# An antibody Fv against a bacterial DUF6165 family protein

Target, a bacterial DUF6165 family protein or one domain of it: MTDTILVPVSAGELIDKITILNIKQAQIADDAKLANIRYELAELEKVRARLIDSVGDAYAQIPALEQELTDVNLKLWNAEDAIRDLERDGNFGSAFVDVARSIYRLNDGRASAKRKINLALGSSIVEEKGYAQY

Starting Fv, heavy and light variable domains: VH: EVHLQQSGPELVKPGASVKMSCKTSGYTFDFLRMHWMKQSHGKSLEWIGGILTLNGYTTYNQKFKVRATLTVGRSSSTAYMDLRSLTSEDSAVYYCVRLMSRDGSTRSVWGAGTTVTVSS VL: DIVLTQSPGSLTVSLGQRATISCRASESVIFDGENFLHWYQQKPGQSPKLLIYRASNRYFGIPARFNGSGSGTDFALTINPVEADDVATYFCQQSAGASRTFGGGTKLEIK

Backbone model:
């Protein structure tokens, strides 16, 4: 049985997933979904603990970067919910366009925060994004 | 911890206007959908309208459309409702609400309400 | 607008008994295959509190004695067993239409 598959990921990717799970834990109303979120978060926190042990003093930089990533992911969470609500209303005017444009700008900020974490910890895995300039 | 702090009670005369506030703390103000509800004493709730904090995009209940104006002050993390041409029928508690999703699958946060009393 | 009609307007039950509150919509509240009908509890002097979303799903932290049922236009909230803490007014609310609307409320009392 292969319930868990191990994939090498960067430190920035790990911290990103943790920030998203913390947001879900605070925002989701469904008890069954919350149980799954708590389980996944507990597993990833074990991985974080091993990362901290591995990188030692370099981890001191991470709390501030994790907060930056949390702030961006909170805005993305709200924006994704807002655009779906506008979709349900059938409203594809300026409000929809403004939210859609904000989402990809926020994703640039998310990618930047993840890169800062990877560089601070010397991660050998670096996620590259092919976003067009705008 | 998310908190919505609403402005204090208002006592006004018929024909006047009132502007209520709803300040968000403990959570980002960006990309929020903020709604306003009216509840007359002993009665049910009426949805007045909603506003997207990003750009001030508003939707209104037709009943309130001509007398209510929803705005936001992004620098102060505050949503506002201006209600005009008040009558005794407008005496009510007015709630601001952060509704996360139309389908109810995410948590919402309610303010404690602003009591408006219209009396001659 | 979708009109929601609740019955009864008030309900008196004994502790440990079952309370049933109905909500009828003037048109279907189904949107994308889901019932966009929700139930709120409001105690005097407090803001409303969500109990049930999308007809039958308990909001987080809501005890299993609160149960929602129904589909389309006919919905019910069942409280079983009723406890002293349940003294409140209950509202149904729909979010399927352009405007969100509420039922007239049902006041639950304990005798």
């Amino acid at each position: 049985m292969t319930d868990t598959i191990l994939v090498p990921v960067s430190a920035g990717e790990l911290i990103d997933k943790i920030t998203i799970l913390n947001i879900k834990q605070a925002q989701i109303a469904d008890d069954a979904k919350l149980a799954n979120i708590r389980y996944e978060l507990a597993e990833l926190e074990k991985v974080r603990a091993r990362l901290i042990d591995s990188v030692g003093d370099a981890y001191a930089q991470i709390p501030a970067l994790e907060q930056e990533l949390t702030d961006v992911n909170l805005k993305l969470w709200n924006a994704e919910d807002a655009i779906r609500d506008l979709e349900r209303d059938g409203n594809f005017g300026s409000a929809f366009v403004d939210v859609a444009r904000s989402i990809y700008r926020l994703n640039d900020g998310r990618a930047s925060a993840k890169r800062k974490i990877n560089l601070a910890l010397g991660s050998s895995i670096v996620e590259e994004k092919g976003y067009a300039q705008y | 911890e998310v908190h919505l702090q609403q402005s204090g009670p208002e006592l006004v005369k018929p024909g006047a206007s009132v502007k209520m506030s709803c300040k968000t703390s403990g959570y980002t103000f960006d990309f929020l959908r903020m709604h306003w509800m009216k509840q007359s004493h002993g009665k049910s709730l009426e949805w007045i309208g909603g506003i997207l904090t990003l750009n001030g995009y508003t939707t209104y209940n037709q009943k309130f459309k001509v007398r209510a104006t929803l705005t936001v002050g992004r620098s102060s993390s505050t949503a506002y409702m201006d209600l005009r041409s008040l009558t005794s029928e407008d005496s009510a508690v007015y709630y601001c609400v952060r509704l996360m999703s139309r389908d109810g699958s995410t948590r919402s946060v309610w303010g404690a309400g602003t009591t408006v009393t219209v009396s001659s | 607008d979708i009109v929601l009609t609740q019955s009864p307007g008030s309900l008196t039950v004994s502790l440990g008994q079952r309370a049933t509150i109905s909500c009828r919509a003037s048109e279907s509240v189904i949107f994308d295959g889901e019932n966009f009908l929700h139930w709120y509890q409001q105690k005097p002097g407090q803001s409303p509190k969500l109990l049930i979303y999308r007809a039958s799903n308990r909001y987080f932290g809501i005890p299993a004695r609160f149960n929602g049922s129904g589909s389309g236009t006919d919905f019910a909230l069942t409280i079983n067993p009723v406890e002293a803490d349940d003294v409140a007014t209950y509202f149904c609310q729909q979010s399927a239409g352009a405007s969100r609307t509420f039922g007239g409320g049902t006041k639950l009392e304990i005798k």

The site is mostly helical. It covers the target's Gln25 to Leu34, which includes a short loop, a stretch from Leu74 to Asn91, and a helix face from Ser94 to Leu106. Much of it is acidic, with Asp81, Asp85, Asp89 and Asp98 near the basic Arg88. The heavy chain supplies most of the starting contacts, and the light chain reaches Ala29 and Arg88.

Every structure and outcome here comes from computation, not from an assay. Each variant is one swap, compared with the best design so far, called the incumbent. Binder residues are labelled heavy or light and numbered sequentially along each chain, rather than by an antibody scheme. Unlabelled residues belong to the target.

## CDR-H1 and CDR-H2 against the helices

Heavy F31W enlarges a CDR-H1 phenylalanine that sits among Lys75, Asn78, Ala79, Ser102 and Leu106. The swap is predicted to impair binding severely. The variant cannot be placed reliably on the target, so there are no new contacts to read. Possibly the space between these helices fits a phenyl ring but not the larger indole.

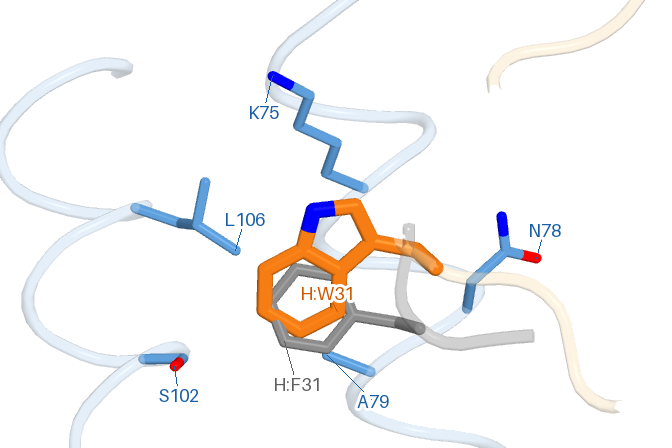
Heavy F31W beside Lys75, Asn78, Ala79, Ser102 and Leu106, with the old side chain gray, the new one orange and target residues blue. These views use one predicted model apiece and draw its polar contacts as dashes; the text goes by what most predictions agree on, which may be fewer bonds.

Heavy L54M replaces a CDR-H2 leucine resting against Asp98 and Val99. The modelled interaction is essentially unchanged, and the starting design remains the incumbent. Methionine touches the same residues, so either hydrophobic side chain seems adequate.

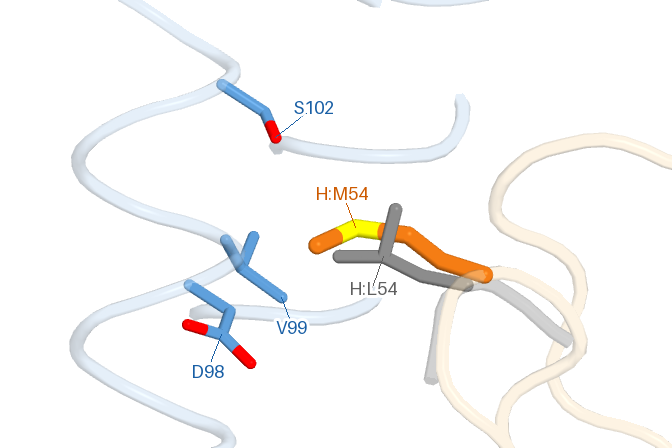
Heavy L54M with the target's Asp98, Val99 and Ser102.

Next door, heavy N55Y replaces an asparagine that hydrogen-bonds to Asp98. The result is a large predicted gain, and this variant becomes the incumbent. The tyrosine lies against Asp98 and Val99 and hydrogen-bonds to both the Asp98 backbone and Ser102. Its neighbors adjust: heavy Tyr57 trades a hydrogen bond with Asn91 for one with Asp98 and reaches Ser94, while heavy Leu54 loses its contacts. Farther off, heavy Leu32 meets Asn78. Tyrosine probably suits this helix because it both covers the surface and reaches polar partners.

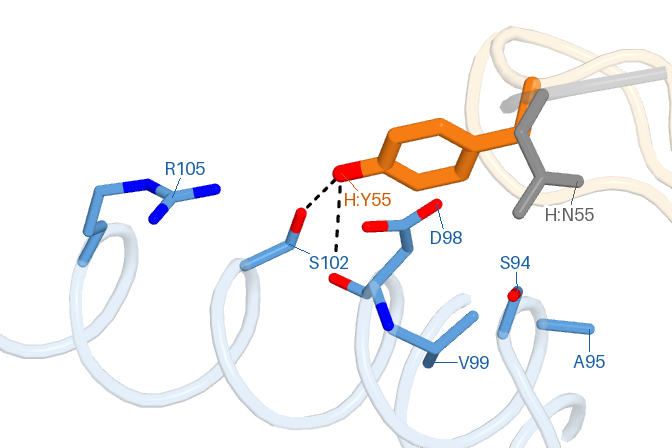
Heavy N55Y with the target's Ser94, Ala95, Asp98, Val99, Ser102 and Arg105.

Heavy L32S shrinks the CDR-H1 leucine that now leans on Asn78. The calculation disfavors it. Serine only grazes Asn78, and heavy Tyr27 also stops packing against that residue. The leucine's bulk may both cover Asn78 and hold the nearby ring in place.

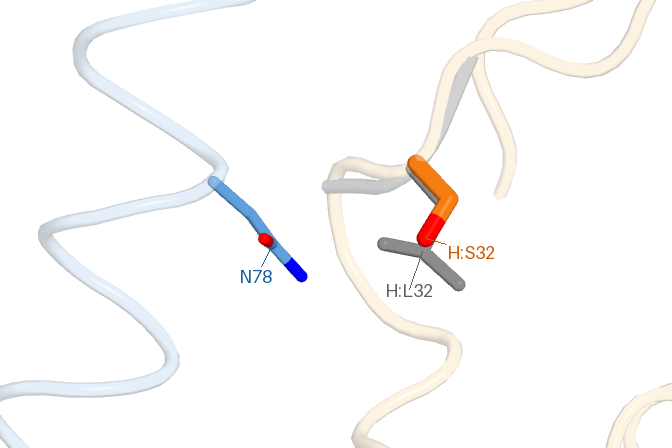
Heavy L32S with the target's Asn78.

## CDR-H3 near Trp77 and Arg88

Heavy S105L changes a CDR-H3 serine that, in the incumbent, makes a backbone hydrogen bond with Trp77. Predicted binding stays about level, so serine is kept. Leucine brushes Gln27, Ile28, Ala29, Lys33 and Trp77 without settling against any of them. Heavy Arg33 gains contact with Ala82 and heavy Ser101 a hydrogen bond to Asp81, but these bring no net benefit.

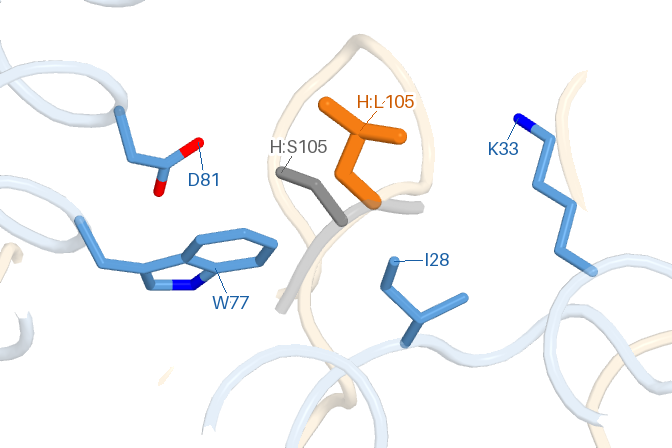
Heavy S105L with the target's Ile28, Lys33, Trp77 and Asp81.

Heavy R102G removes a CDR-H3 side chain that forms salt bridges with Asp85 and Asp89 and lies along Arg88. The swap is predicted to improve binding and is carried forward. Glycine makes only faint contact with Asp85 and Arg88. However, heavy Arg33 picks up a salt bridge to Asp89 and contact with Ala82, and light Ala98 reaches Asp89. The long, positive side chain may have crowded its neighbors and sat uneasily beside Arg88, costing more than its salt bridges repaid.

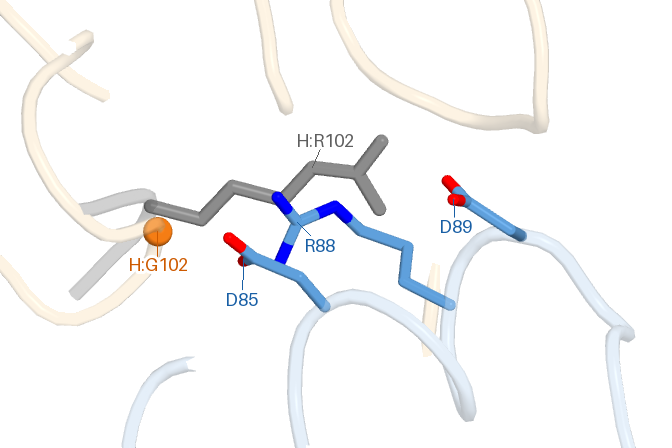
Heavy R102G with the target's Asp85, Arg88 and Asp89.

## The Asp98 patch and the interface margins

Heavy Y57D replaces the CDR-H2 tyrosine that covers Ser94, Ala95 and Asp98 and hydrogen-bonds to Asp98. The modelled interaction gets weaker. Aspartate keeps only the Ala95 contact and puts a negative charge near Asp98. Heavy Tyr55 also loses its bond to the Asp98 backbone, although heavy Leu52 reaches Val99. Lost coverage and hydrogen bonding are likely causes, perhaps along with repulsion.

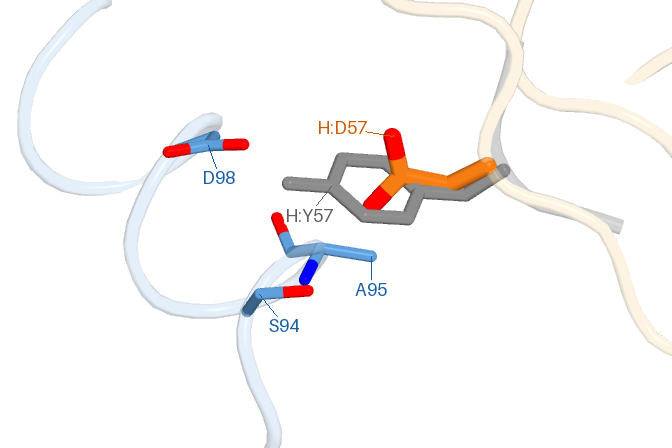
Heavy Y57D with the target's Ser94, Ala95 and Asp98.

Light Y53T alters a framework tyrosine that just skims Asp30. The calculation shows no clear preference, and the incumbent stands. Threonine makes no lasting contact with the target, and light Ser95 loses a backbone hydrogen bond to Arg88. Neither interaction appears to contribute much.

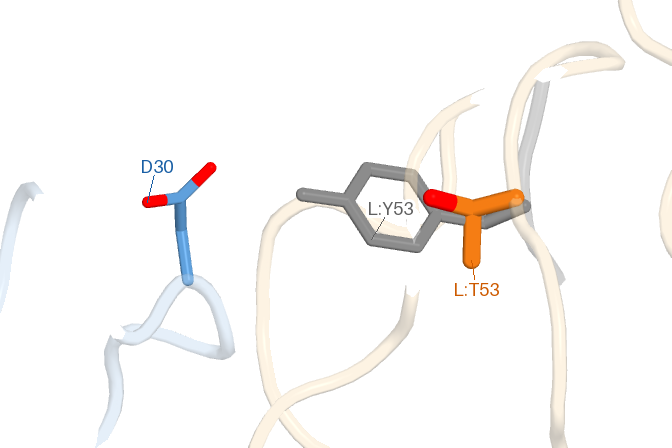
Light Y53T with the target's Asp30.

Heavy Y57F takes only the hydroxyl from the tyrosine lying over Ser94, Ala95 and Asp98. This gives a predicted loss. Phenylalanine still touches all of those residues but cannot hydrogen-bond to Asp98. With the packing preserved, the comparison suggests that the hydroxyl itself matters.

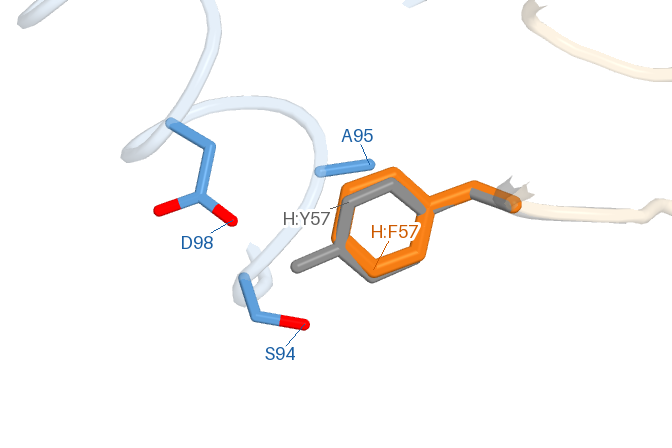
Heavy Y57F with the target's Ser94, Ala95 and Asp98.

Heavy Y55D replaces the other CDR-H2 tyrosine, which rests on Asp98 and bonds to its backbone and to Ser102. It is predicted to impair binding. Aspartate loses those interactions and brings a like charge close to Asp98, while heavy Tyr57 lets go of Ser94 and of its hydrogen bond to Asp98. Heavy Leu54 returns to Asp98 and Val99 without making up the difference. As with the original asparagine, a short polar side chain seems unable to cover the helix or support the neighboring ring.

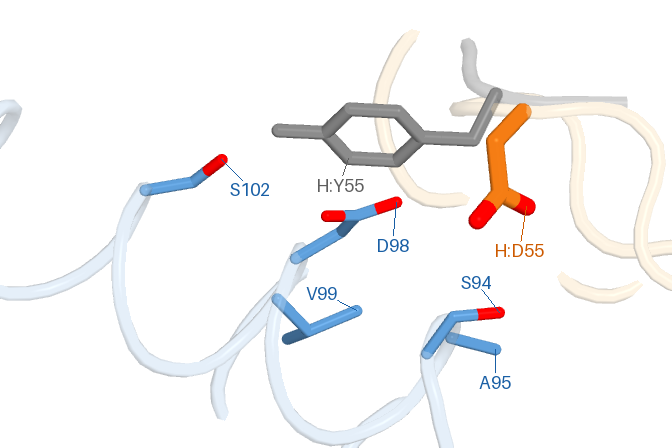
Heavy Y55D with the target's Ser94, Ala95, Asp98, Val99 and Ser102.

In CDR-H1, heavy T28I changes a threonine that touches Leu74. There is no appreciable predicted change, and threonine stays. Isoleucine contacts Lys75 as well as Leu74, and heavy Arg74 no longer sits near the like-charged Lys75. Extra hydrophobic surface apparently earns little at this end of the site.

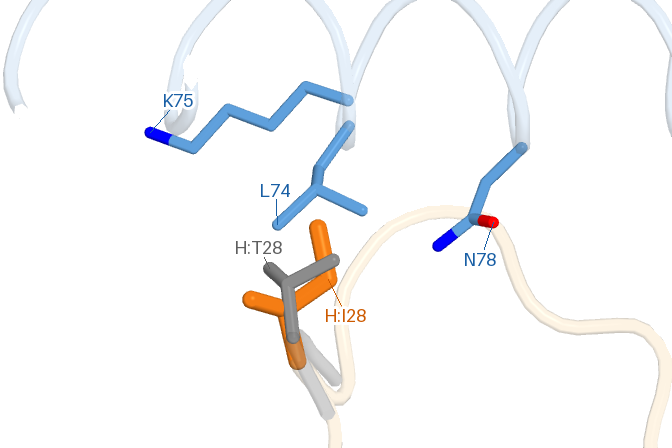
Heavy T28I with the target's Leu74, Lys75 and Asn78.

Heavy Y57S puts a small hydroxyl side chain in place of the tyrosine that spans Ser94, Ala95 and Asp98. The calculation strongly disfavors it. Serine reaches only Ala95, heavy Tyr55 loses its bond to the Asp98 backbone, and heavy Asp30 comes away from Lys75. Taken together, the swaps here suggest a need for both the ring and a hydroxyl held at its far end. The contacts do not explain why serine fares worse than aspartate.

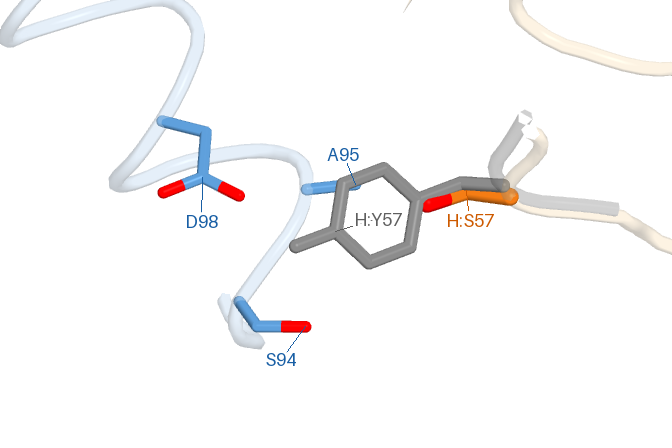
Heavy Y57S with the target's Ser94, Ala95 and Asp98.

Heavy S105F returns to the CDR-H3 serine, which in the current incumbent rests against Trp77. Modelled binding is much the same, and the swap is not kept. Phenylalanine also meets Trp77 but finds no further partner, and heavy Asp103 is no longer close to the like-charged Asp81. As with leucine, added bulk here seems tolerated but unrewarded.

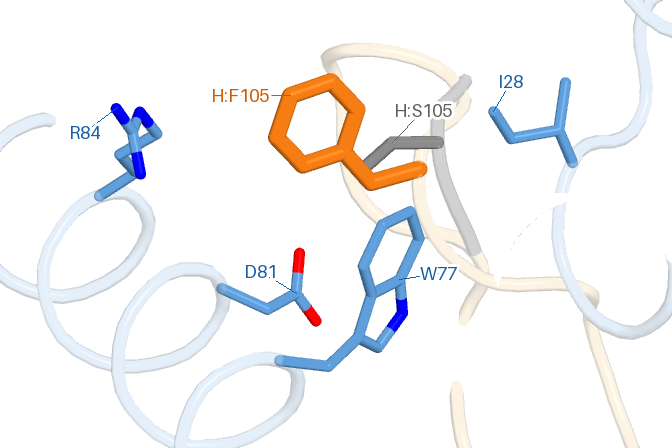
Heavy S105F with the target's Ile28, Trp77, Asp81 and Arg84.

## The helix from Asn78 to Asp89

Heavy R33I replaces the CDR-H1 arginine that touches Ala82 and forms a salt bridge with Asp89. The modelled interaction gets stronger, making this variant the incumbent. Isoleucine sits against Ala82 and Asp85. CDR-H3 gains backbone hydrogen bonds, from heavy Gly102 to Arg88 and from heavy Ser105 to Ala29, and heavy Asp103 is no longer near Asp81. Heavy Asp30 loses contact with Lys75. A compact hydrophobic side chain may fit the surface around Ala82 better and let CDR-H3 settle, outweighing the lost salt bridge.

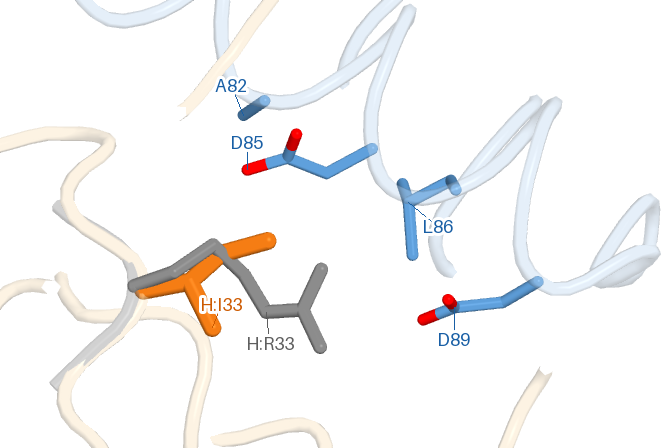
Heavy R33I with the target's Ala82, Asp85, Leu86 and Asp89.

Heavy R98Y changes an arginine at the base of CDR-H3 that hydrogen-bonds to Gln27. The outcome is a predicted loss. Tyrosine makes only glancing contact with Gln27 and Asn78. Heavy Tyr27 takes up a bond to Gln27 and heavy Met100 reaches Asn78 and Asp81, but heavy Leu32 leaves Asn78 and heavy Ser101 loses its contact and hydrogen bond with Asp81. The rigid ring probably disturbs an arrangement that the flexible arginine supports.

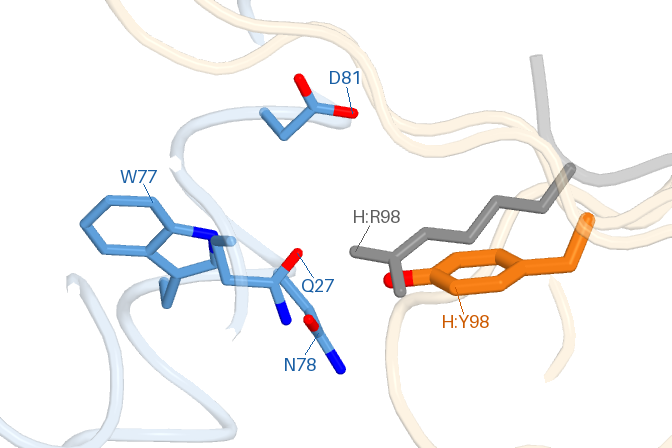
Heavy R98Y with the target's Gln27, Trp77, Asn78 and Asp81.

Light G97N adds a side chain to a CDR-L3 glycine that only just reaches Arg88 and Asp89. The calculation rates it about equal to the incumbent, which is retained. Asparagine stays just as loosely associated with both residues, and a new contact between light Phe60 and Leu34 makes no evident difference.

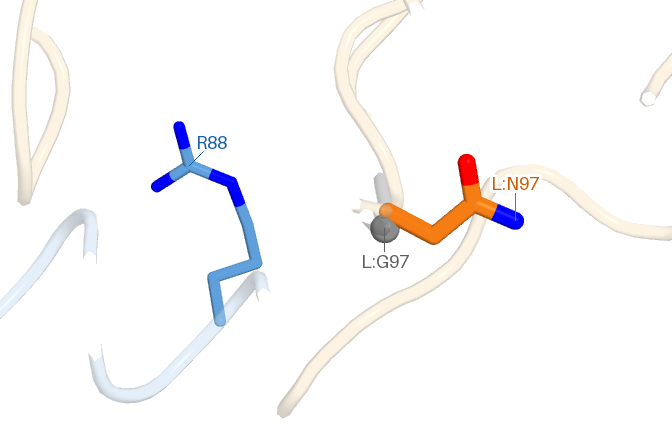
Light G97N with the target's Arg88.

Light G97S puts a smaller polar side chain on the same glycine at the fringe of Arg88 and Asp89. Predicted binding holds steady, and glycine remains. Serine does no more than brush Asp89, so the position seems too peripheral for either small polar residue to matter.

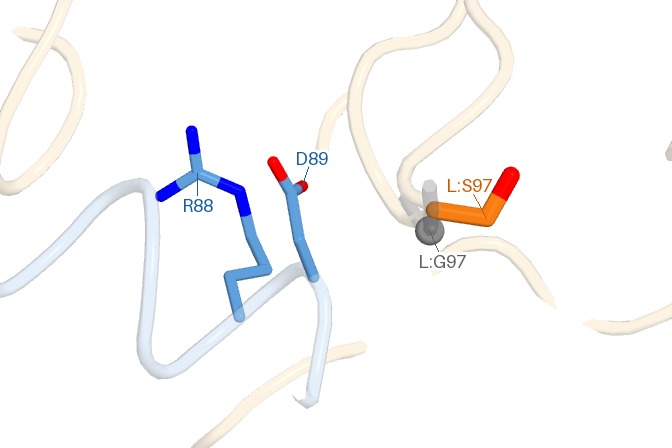
Light G97S with the target's Arg88 and Asp89.

## What the target wants

The best design carries heavy N55Y, R102G and R33I. It has a confidently modelled interface and is predicted to bind far better than the start.

Its sequence: VH: EVHLQQSGPELVKPGASVKMSCKTSGYTFDFLIMHWMKQSHGKSLEWIGGILTLYGYTTYNQKFKVRATLTVGRSSSTAYMDLRSLTSEDSAVYYCVRLMSGDGSTRSVWGAGTTVTVSS VL: DIVLTQSPGSLTVSLGQRATISCRASESVIFDGENFLHWYQQKPGQSPKLLIYRASNRYFGIPARFNGSGSGTDFALTINPVEADDVATYFCQQSAGASRTFGGGTKLEIK

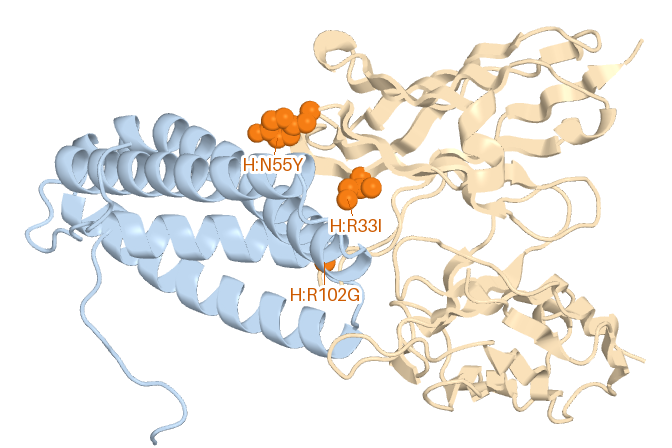
The whole final complex, with the target pale blue, the binder pale orange and side chains that differ from the start as orange spheres.

The predictions favor tyrosines at heavy 55 and 57, where rings cover the helix around Asp98 and hydrogen-bond to Asp98 and Ser102. Short polar side chains are disfavored at both positions, and even phenylalanine falls short at heavy 57. In CDR-H1, they favor phenylalanine over tryptophan at heavy 31, leucine over serine at heavy 32 against Asn78, and isoleucine over arginine at heavy 33 against Ala82.

Despite the acidic surface, salt bridges are no guarantee of stronger predicted binding. Near Asp85, Arg88 and Asp89, the calculation prefers compact uncharged residues, including glycine at heavy 102, to long arginines. Arginine is still favored over tyrosine at heavy 98, where it bonds to Gln27. Heavy Tyr27 on Asn78 and heavy Arg107 along the backbone from Gln25 to Ile28 are also prominent in the model, though no swap tests them.

Heavy 28, 54 and 105 and light 53 and 97 accept the swaps tried with little predicted effect. The changes to avoid, by these predictions, are enlarging the ring at heavy 31, trimming heavy Leu32 or either CDR-H2 tyrosine, putting a ring at heavy 98, and placing an acid beside Asp98.